The target was a plasmid stabilization protein from Micrococcales.

Target sequence: MRFTQREHPEARDELRAGALWYDDPATGQELLDATLHARRSIAAAPDAWPPFGIEDRPPVVRKKRVRGFPYLVIYYVMAGEIVIVAYAHEKRLPGYWAQRVEKLT

Starting antibody Fv, with heavy (HC) and light (LC) chains each numbered sequentially: VH: EVQLQESGPSLVKPSQTLSLTCSVTGDSITSNFWSWIRKFPGNKLEYMGYISFHGDTIYHPSLKSRISITRDTSKNQHYLQLSSVTTEDTATYYCANGQLKYWGEGTLVTVSA VL: DIVLTQSPATLSVTPGDSVSLSCRASQSVKRILHWYQQKSHESPRLLIKYASKLESGIPSRFSGSGSGTDFTLSINSVETEDFGMYFCQQSLEPSPTFGGGTKLEIK

Co-folded model of the target and the binder:
């Protein structure tokens, strides 16, 4: 099954800030490449990655570690679409992105 | 070219809140990350936390309940507040950019009754 | 937290000697390790970033090497202005950490 992906604007801002924080083009590019790899892994198997939601209710929020960097891709699946809600630093409070999650009616 | 300068009290009593200001010149505080670092007696450095382009913060886990980093973009300043201080918080406090290339001169804060 | 262990704690040398300072990380930091010098009553000065990249304005007698967990700062032909503290710092993981420092002092 093929899923489209969309990205919350605040998640995009987090990734850009992460890449710029290293202040090294090669390292920033490594972060972007690792993030793209994580998103491809999510697309290939959207249900394979650990739950990370605060609530035990739909939608199920999941995390995928960005290999080699202290970032998690935080996402959920709704209506056949993968929604990226955060590229979260591991040291940030879990669930700070909760308001970005669209709830089922 | 980027210059940072810490200011605030040099003596704080236990249980009070330590408040420091970092004034930045030569760059806009909205174009970088801004950090606080402290150096304890005995030359141990501790990264305290930062504030990002967007105003988001990351704090050292041991300080999370007591630390606040904020900014005022109109004054080109960022601030450290550390509540409930003890003598163990006696240190030289530095502000710096997020990549720790540009450092302020540092200010010694002594916590003593 | 990633712990950075610097050795030796103190290194006593004569000007003109060449020296190496060690920094070992408790887990891989890739190449995202930086070196600072701090002289008495001064702020830290960035010397080397990303294990081996010399900062602008830093003398070429300073060099860095390593990746993963083992890193070295080398000073060829130590000059009198080089005495002071040296710290390593990683910025891979959330909340960067510093090593305990190596004091380079005159013998």
């Amino acid at each position: 099954m093929r899923f489209t992906q969309r990205e919350h604007p605040e998640a995009r801002d987090e990734l850009r800030a992460g890449a710029l924080w290293y202040d090294d083009p090669a390292t920033g590019q490594e972060l972007l490449d690792a993030t793209l790899h994580a998103r491809r892994s999510i697309a290939a198997a959207p249900d394979a990655w650990p739950p990370f939601g605060i609530e035990d209710r739909p939608p199920v929020v999941r995390k995928k570690r960005v290999r080699g960097f202290p970032y998690l891709v935080i996402y959920y699946v709704m209506a056949g679409e993968i929604v990226i809600v955060a590229y979260a630093h591991e040291k940030r409070l879990p669930g700070y992105w909760a308001q970005r999650v669209e709830k089922l009616t | 070219e980027v210059q940072l300068q810490e200011s605030g009290p040099s003596l704080v009593k236990p249980s009070q809140t330590l408040s420091l200001t970092c004034s930045v010149t030569g760059d806009s505080i909205t174009s970088n990350f801004w950090s606080w670092i402290r150096k304890f007696p005995g030359n141990k450095l501790e990264y305290m936390g930062y504030i990002s382009f967007h105003g988001d913060t990351i704090y050292h886990p041991s300080l999370k309940s007591r630390i606040s980093i904020t900014r005022d973009t109109s004054k080109n300043q960022h601030y450290l507040q550390l509540s409930s201080v003890t003598t163990e918080d006696t240190a030289t406090y530095y502000c710096a950019n997020g990549q720790l290339k540009y450092w302020g001169e540092g200010t010694l804060v002594t916590v003593s009754a | 937290d990633i712990v950075l262990t610097q050795s030796p704690a103190t290194l006593s040398v004569t000007p003109g000697d060449s020296v190496s300072l060690s920094c070992r990380a408790s887990q891989s930091v890739k190449r995202i390790l930086h070196w600072y010098q701090q002289k008495s009553h001064e702020s830290p000065r960035l010397l080397i970033k990303y294990a081996s990249k010399l900062e602008s304005g830093i003398p070429s007698r300073f060099s860095g090497s390593g990746s993963g967990t083992d890193f070295t700062l080398s000073i060829n032909s130590v000059e009198t202005e080089d005495f002071g503290m040296y710290f390593c710092q990683q910025s891979l993981e959330p909340s960067p950490t510093f090593g305990g420092g190596t004091k380079l002092e005159i013998k």

All structures, and every gain, loss or neutral effect described here, were computational estimates rather than measurements.

## Trial 1: HC D56Y

HC Asp56, in CDR-H2, packed against Arg92 in a target loop and formed a salt bridge with it. When D56Y was applied, the predicted interaction weakened relative to the parent, here the starting design. The variant could not be placed reliably on the target, so the cause remained uncertain, and the edit was discarded.

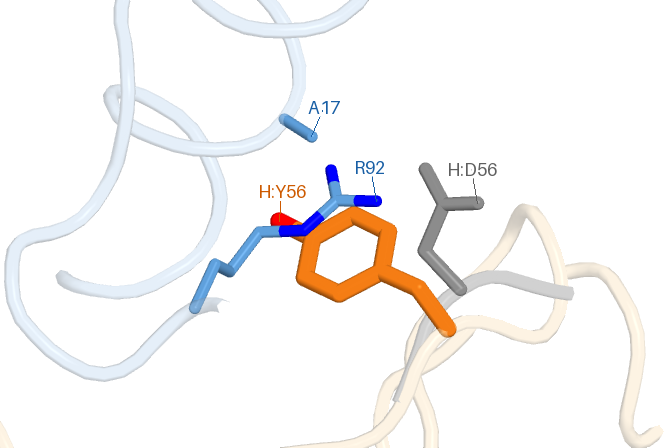
HC D56Y near target Ala17 and Arg92, with the old side chain in gray, the new one in orange and target residues in blue. In every panel, a dashed line is a polar contact in that particular model; the description keeps to bonds found in a majority of the models.

## Trial 2: LC E93R

LC Glu93, in CDR-L3, lay near the like charge of target Glu90. Compared with the parent, E93R was predicted to reduce affinity sharply. No dependable pose emerged. Charge reversal might have relieved a repulsion, but the long arginine may instead have been hard to accommodate. Glutamate stayed.

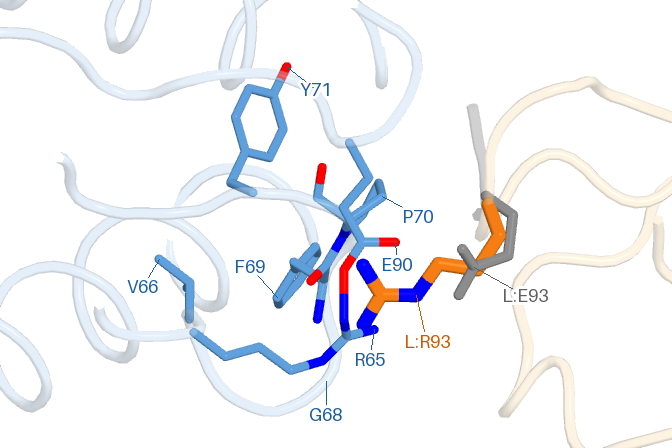
LC E93R laid onto the parent's pose, with target Arg65, Phe69, Pro70 and Glu90 among the residues drawn.

## Trial 3: HC F53L

HC Phe53, in CDR-H2, rested on Ala17 and Leu20 of a target helix. Once F53L was made, the modelled interaction strengthened. Leucine kept both contacts, while HC Phe33 gained packing on target Leu20 and HC Gln99 gained a hydrogen bond to that residue's backbone. The smaller hydrophobic side chain probably let its neighbors settle against the helix. This variant became the parent.

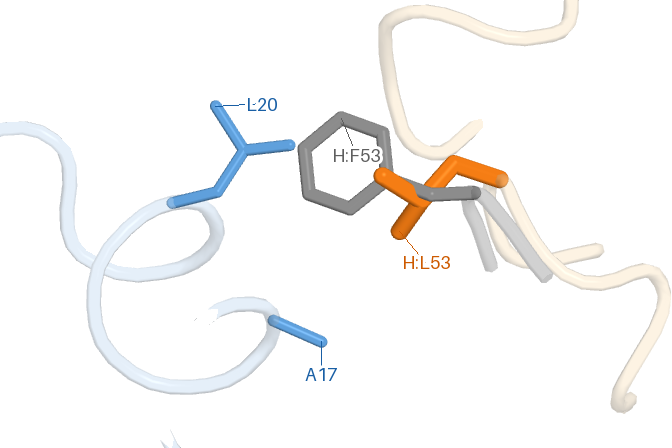
HC F53L beside target Ala17 and Leu20.

## Trial 4: HC N32M

HC Asn32, in CDR-H1, only grazed target Leu20. With N32M, computed binding dropped. Methionine found no lasting contact with the target, so its hydrophobicity bought nothing. Asparagine, which was retained, may have mattered more for the shape of its own loop.

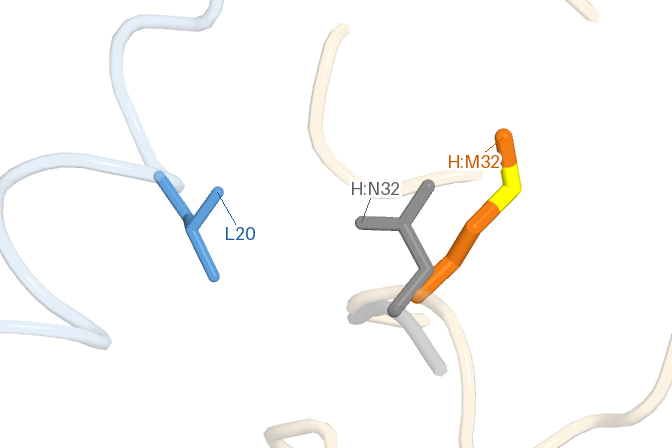
HC N32M near target Leu20.

## Trial 5: LC Y50N

LC Tyr50, in CDR-L2, hydrogen-bonded to the backbone of target Tyr22 and lay against Asp24 and Thr27. By the model's reckoning, the Y50N variant bound about as well as the parent. Asparagine kept only the Asp24 contact, which suggested that tyrosine's bulk gave little net benefit here. The edit was not carried forward.

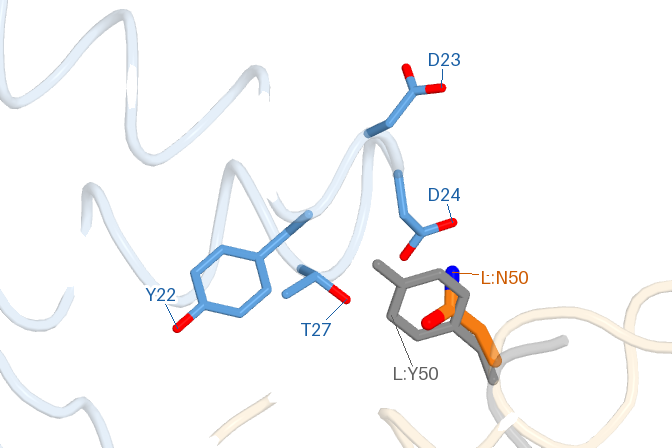
LC Y50N with target Tyr22, Asp23, Asp24 and Thr27.

## Trial 6: HC S31W

HC Ser31, in CDR-H1, made only glancing contact with target Leu20. The model indicated that S31W greatly weakened the interface. The variant had no trustworthy pose, leaving it a conjecture that the large indole disturbed the loop or its approach to the helix. The parent stood.

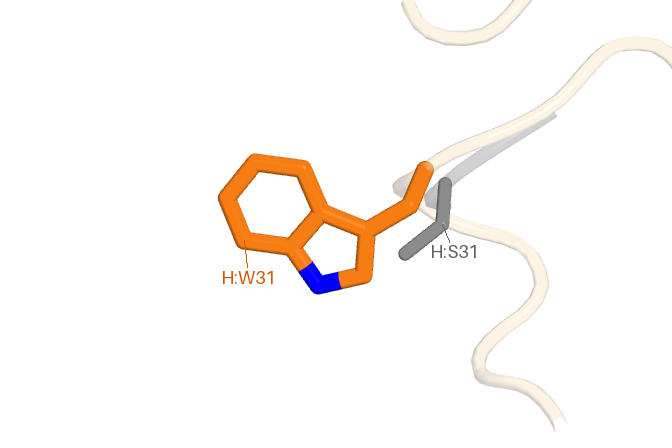
HC S31W, with no target residue close enough to be drawn.

## Trial 7: LC I32F

LC Ile32, in CDR-L1, nestled against target Tyr22 and Thr27. When I32F was applied, the expected association weakened markedly. Its geometry could not be settled, but a rigid aromatic ring plausibly overfilled a space suited to a compact, branched side chain. Isoleucine was kept.

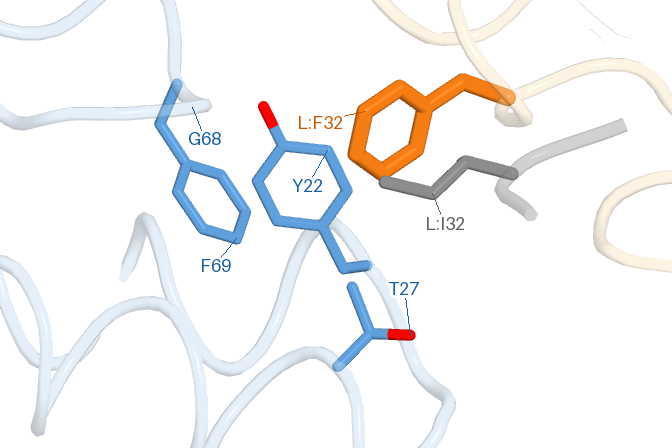
LC I32F with target Tyr22, Thr27, Gly68 and Phe69.

## Trial 8: LC K30T

LC Lys30, in CDR-L1, formed a salt bridge with target Glu30 and leaned on Phe69. Relative to the parent, K30T was predicted to lower affinity. Threonine held no persistent contact, presumably because it lacked both the reach and the charge of lysine. The edit was rejected.

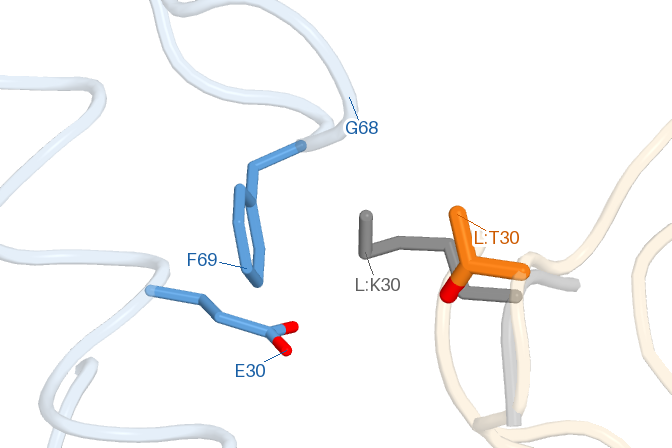
LC K30T with target Glu30, Gly68 and Phe69.

## Trial 9: LC K30L

K30L replaced the same LC lysine, again starting from its contacts with target Glu30 and Phe69. Once this edit was made, the computed interaction was undermined. Leucine still packed on Phe69 but could not pair with Glu30. Together with the threonine result, this implied that nonpolar contact alone did not replace a long, cationic side chain. Lysine remained.

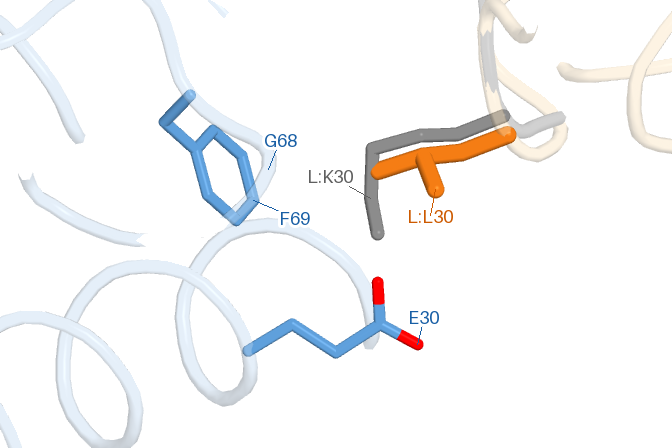
LC K30L with target Glu30, Gly68 and Phe69.

## Trial 10: HC S31T

HC Ser31 still just brushed target Leu20. With S31T, modelled binding held steady. Threonine touched Leu20 just as lightly. This peripheral site apparently tolerated an extra methyl group, though not the bulk of tryptophan. The parent was left unchanged.

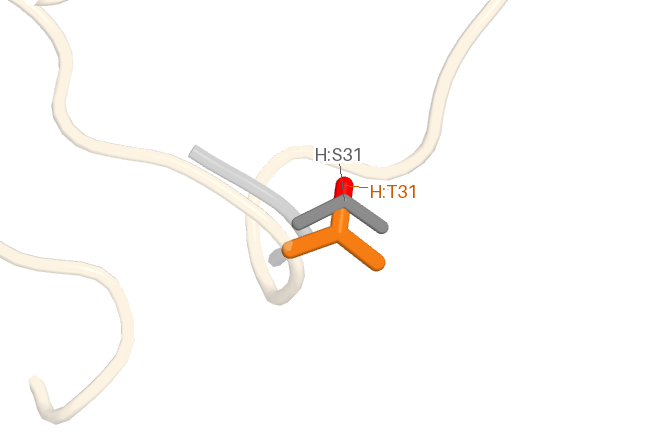
HC S31T, with no target residue near enough to appear.

## Trial 11: HC Q99E

HC Gln99, in CDR-H3, hydrogen-bonded to the backbone of target Leu20 and packed against Asp23. In the model's estimate, the Q99E variant was a far weaker binder than the parent. The hydrogen bond disappeared and the new carboxylate sat near that of Asp23, although LC Tyr50 gained packing on target Tyr22. Glutamate resembles glutamine in shape but lacks its amide donor, so a lost bond and added repulsion were the likely causes. Glutamine stayed.

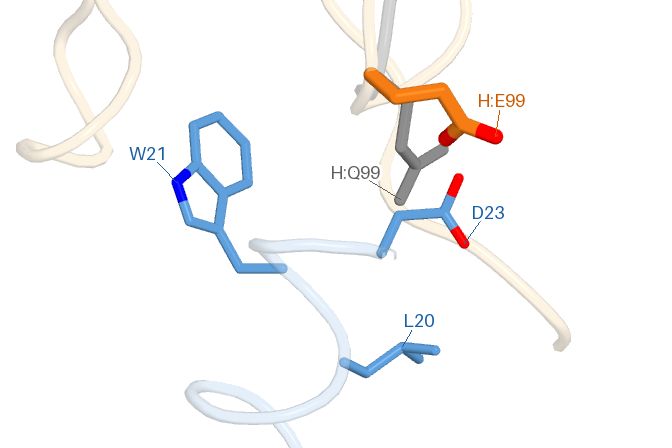
HC Q99E with target Leu20, Trp21 and Asp23.

## Trial 12: HC F33H

HC Phe33, in CDR-H1, covered target Ala17, Leu20 and Trp21. The model suggested that F33H weakened the interface. Histidine kept these contacts and even added a hydrogen bond to the Ala17 backbone. That bond probably failed to repay the cost of burying a polar ring against a hydrophobic helical face. The edit was set aside.

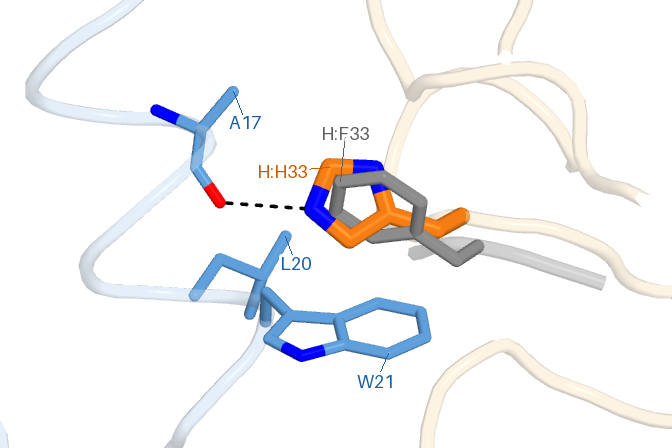
HC F33H against target Ala17, Leu20 and Trp21.

## Trial 13: HC N32R

HC Asn32 lay at the fringe of target Leu20. When N32R was applied, predicted binding weakened. Arginine made no stable target contact, although HC Gln99 picked up a hydrogen bond to the backbone of target Trp21. As with methionine, the contacts explained little, and a long side chain may simply have suited the loop poorly. Asparagine was kept.

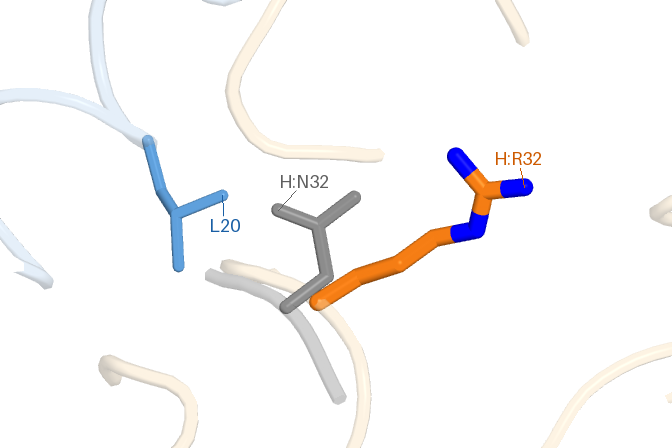
HC N32R near target Leu20.

## Trial 14: LC Y50H

LC Tyr50 still bonded to the backbone of target Tyr22 and touched Asp24 and Thr27. Compared with the parent, Y50H was predicted to enhance affinity. Histidine preserved the hydrogen bond and the Asp24 contact, and packed on Tyr22 in place of Thr27. A compact polar ring seemed to fit better than tyrosine while keeping the bond that asparagine had lost. This variant, carrying HC F53L + LC Y50H, became the parent.

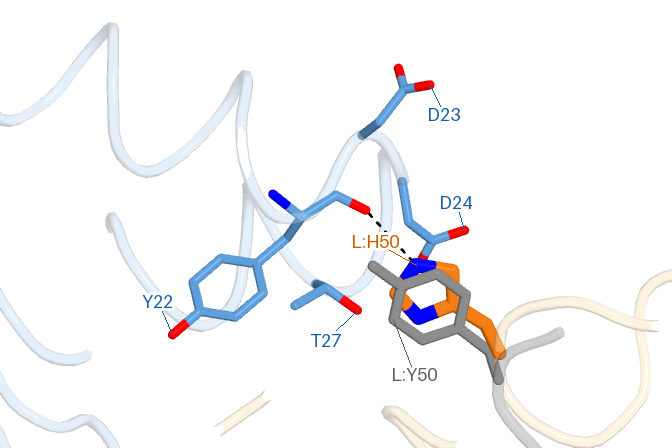
LC Y50H with target Tyr22, Asp23, Asp24 and Thr27.

## Trial 15: LC L92D

LC Leu92, in CDR-L3, packed on target Tyr22 and Phe69, and its backbone hydrogen-bonded to Tyr22. Once L92D was made, the modelled interaction deteriorated. Aspartate only skimmed target Tyr22, Gly68 and Pro70. LC Lys30 traded its Phe69 packing for a hydrogen bond to the Gly68 backbone, LC Ile32 left Thr27, and HC Ile58 reached target His89. A short, charged side chain probably suited this aromatic patch badly and unsettled its neighbors. Leucine was retained.

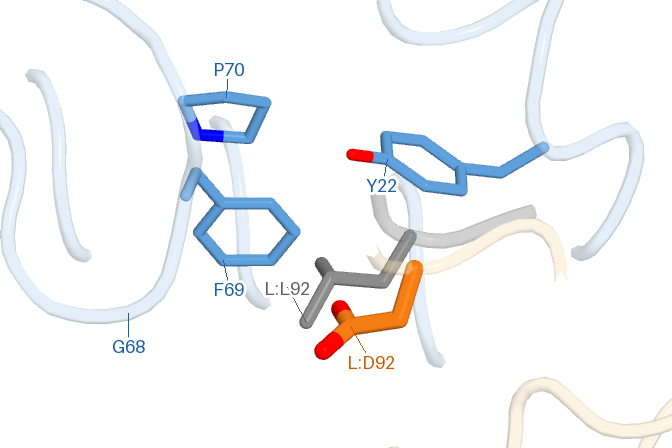
LC L92D with target Tyr22, Gly68, Phe69 and Pro70.

## Trial 16: HC D56P

HC Asp56 retained its packing and salt bridge with target Arg92. With D56P, computed binding stayed about level. Proline packed on Arg92 without any charge pairing, and HC Ile58 gained contact with target His89. The salt bridge therefore appeared replaceable, perhaps offset by the added packing. The edit was not adopted.

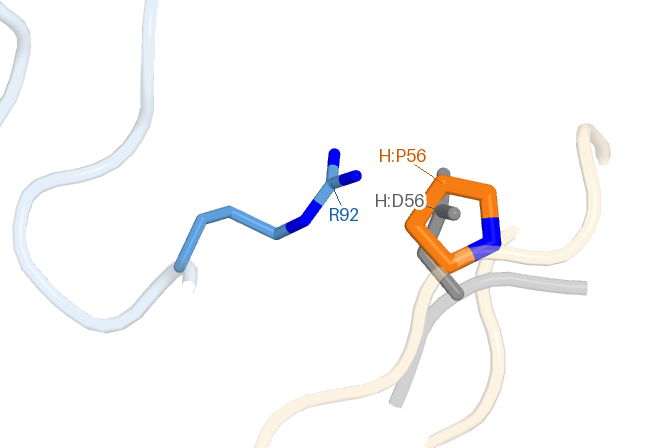
HC D56P beside target Arg92.

## Trial 17: LC S91R

LC Ser91, in CDR-L3, lay against target Trp21 and hydrogen-bonded to it through its own backbone. By the model's reckoning, the S91R variant was about as good a binder as the parent. Arginine kept those interactions and added hydrogen bonds to the backbone of target Trp21 and Tyr22. The cost of ordering and desolvating a long, charged side chain may have cancelled their benefit. Serine stayed.

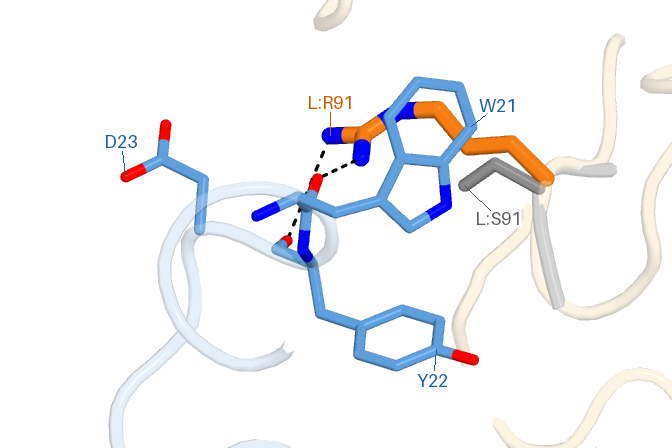
LC S91R with target Trp21, Tyr22 and Asp23.

## Trial 18: HC D56Y

The edit from the first trial was repeated, now on the parent carrying HC F53L + LC Y50H, where HC Asp56 still packed and paired with target Arg92. The model indicated that D56Y strengthened the interface. Tyrosine gave up the salt bridge but packed on Arg92, and aromatic rings can associate favorably with arginine side chains.

The contacts did not explain the reversal from the first trial. The nearby HC F53L edit might have helped CDR-H2 accommodate tyrosine, but its influence was never separated from that of LC Y50H, and the earlier pose had been uncertain. The edit was kept.

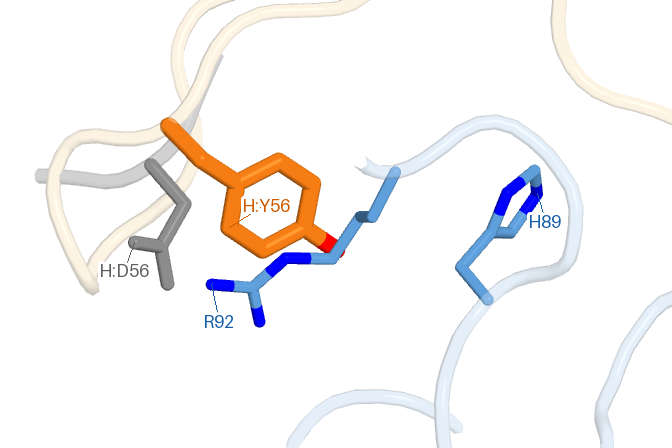
HC D56Y with target His89 and Arg92.

## The resulting design

The best design overall carried HC F53L + HC D56Y + LC Y50H. It was predicted to bind far better than the starting antibody, with a confidently modelled interface.

Final sequence: VH: EVQLQESGPSLVKPSQTLSLTCSVTGDSITSNFWSWIRKFPGNKLEYMGYISLHGYTIYHPSLKSRISITRDTSKNQHYLQLSSVTTEDTATYYCANGQLKYWGEGTLVTVSA VL: DIVLTQSPATLSVTPGDSVSLSCRASQSVKRILHWYQQKSHESPRLLIKHASKLESGIPSRFSGSGSGTDFTLSINSVETEDFGMYFCQQSLEPSPTFGGGTKLEIK

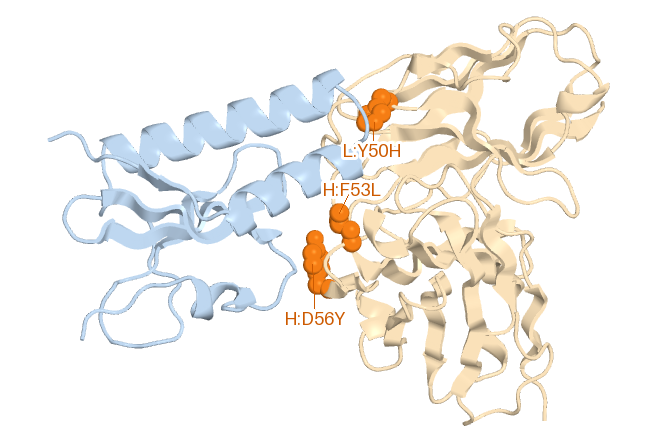
The whole final complex, with the target in pale blue, the binder in pale orange and the side chains that differ from the start as orange spheres.

## What the predictions favored

The predictions favored well-fitted hydrophobic side chains on the target's helical face of Ala17, Leu20 and Trp21: phenylalanine at HC 33 and leucine at HC 53. HC Tyr50 and LC Pro96, both untested, also packed on Trp21. Around target Tyr22, Thr27 and Phe69, the preference was for aliphatic LC Ile32 and LC Leu92.

Polar groups were favored where they met the target backbone, with neutral HC Gln99 bonding to Leu20 and LC His50 to Tyr22. Lysine was preferred at LC 30, although its salt bridge to target Glu30 was absent from the final model, while the untested LC Lys53 still paired with target Asp24. Against target Arg92, tyrosine was favored at HC 56, but only once the other two edits were present.

The changes to avoid, by these estimates, were negative charge at HC 99 or LC 92, a polar ring at HC 33, long side chains at HC 32 and, with less structural certainty, large aromatics at HC 31 or LC 32 and arginine at LC 93. Extra hydrogen bonds and apparent charge complementarity did not by themselves improve predicted binding; the size and chemistry of each side chain also had to suit its surroundings.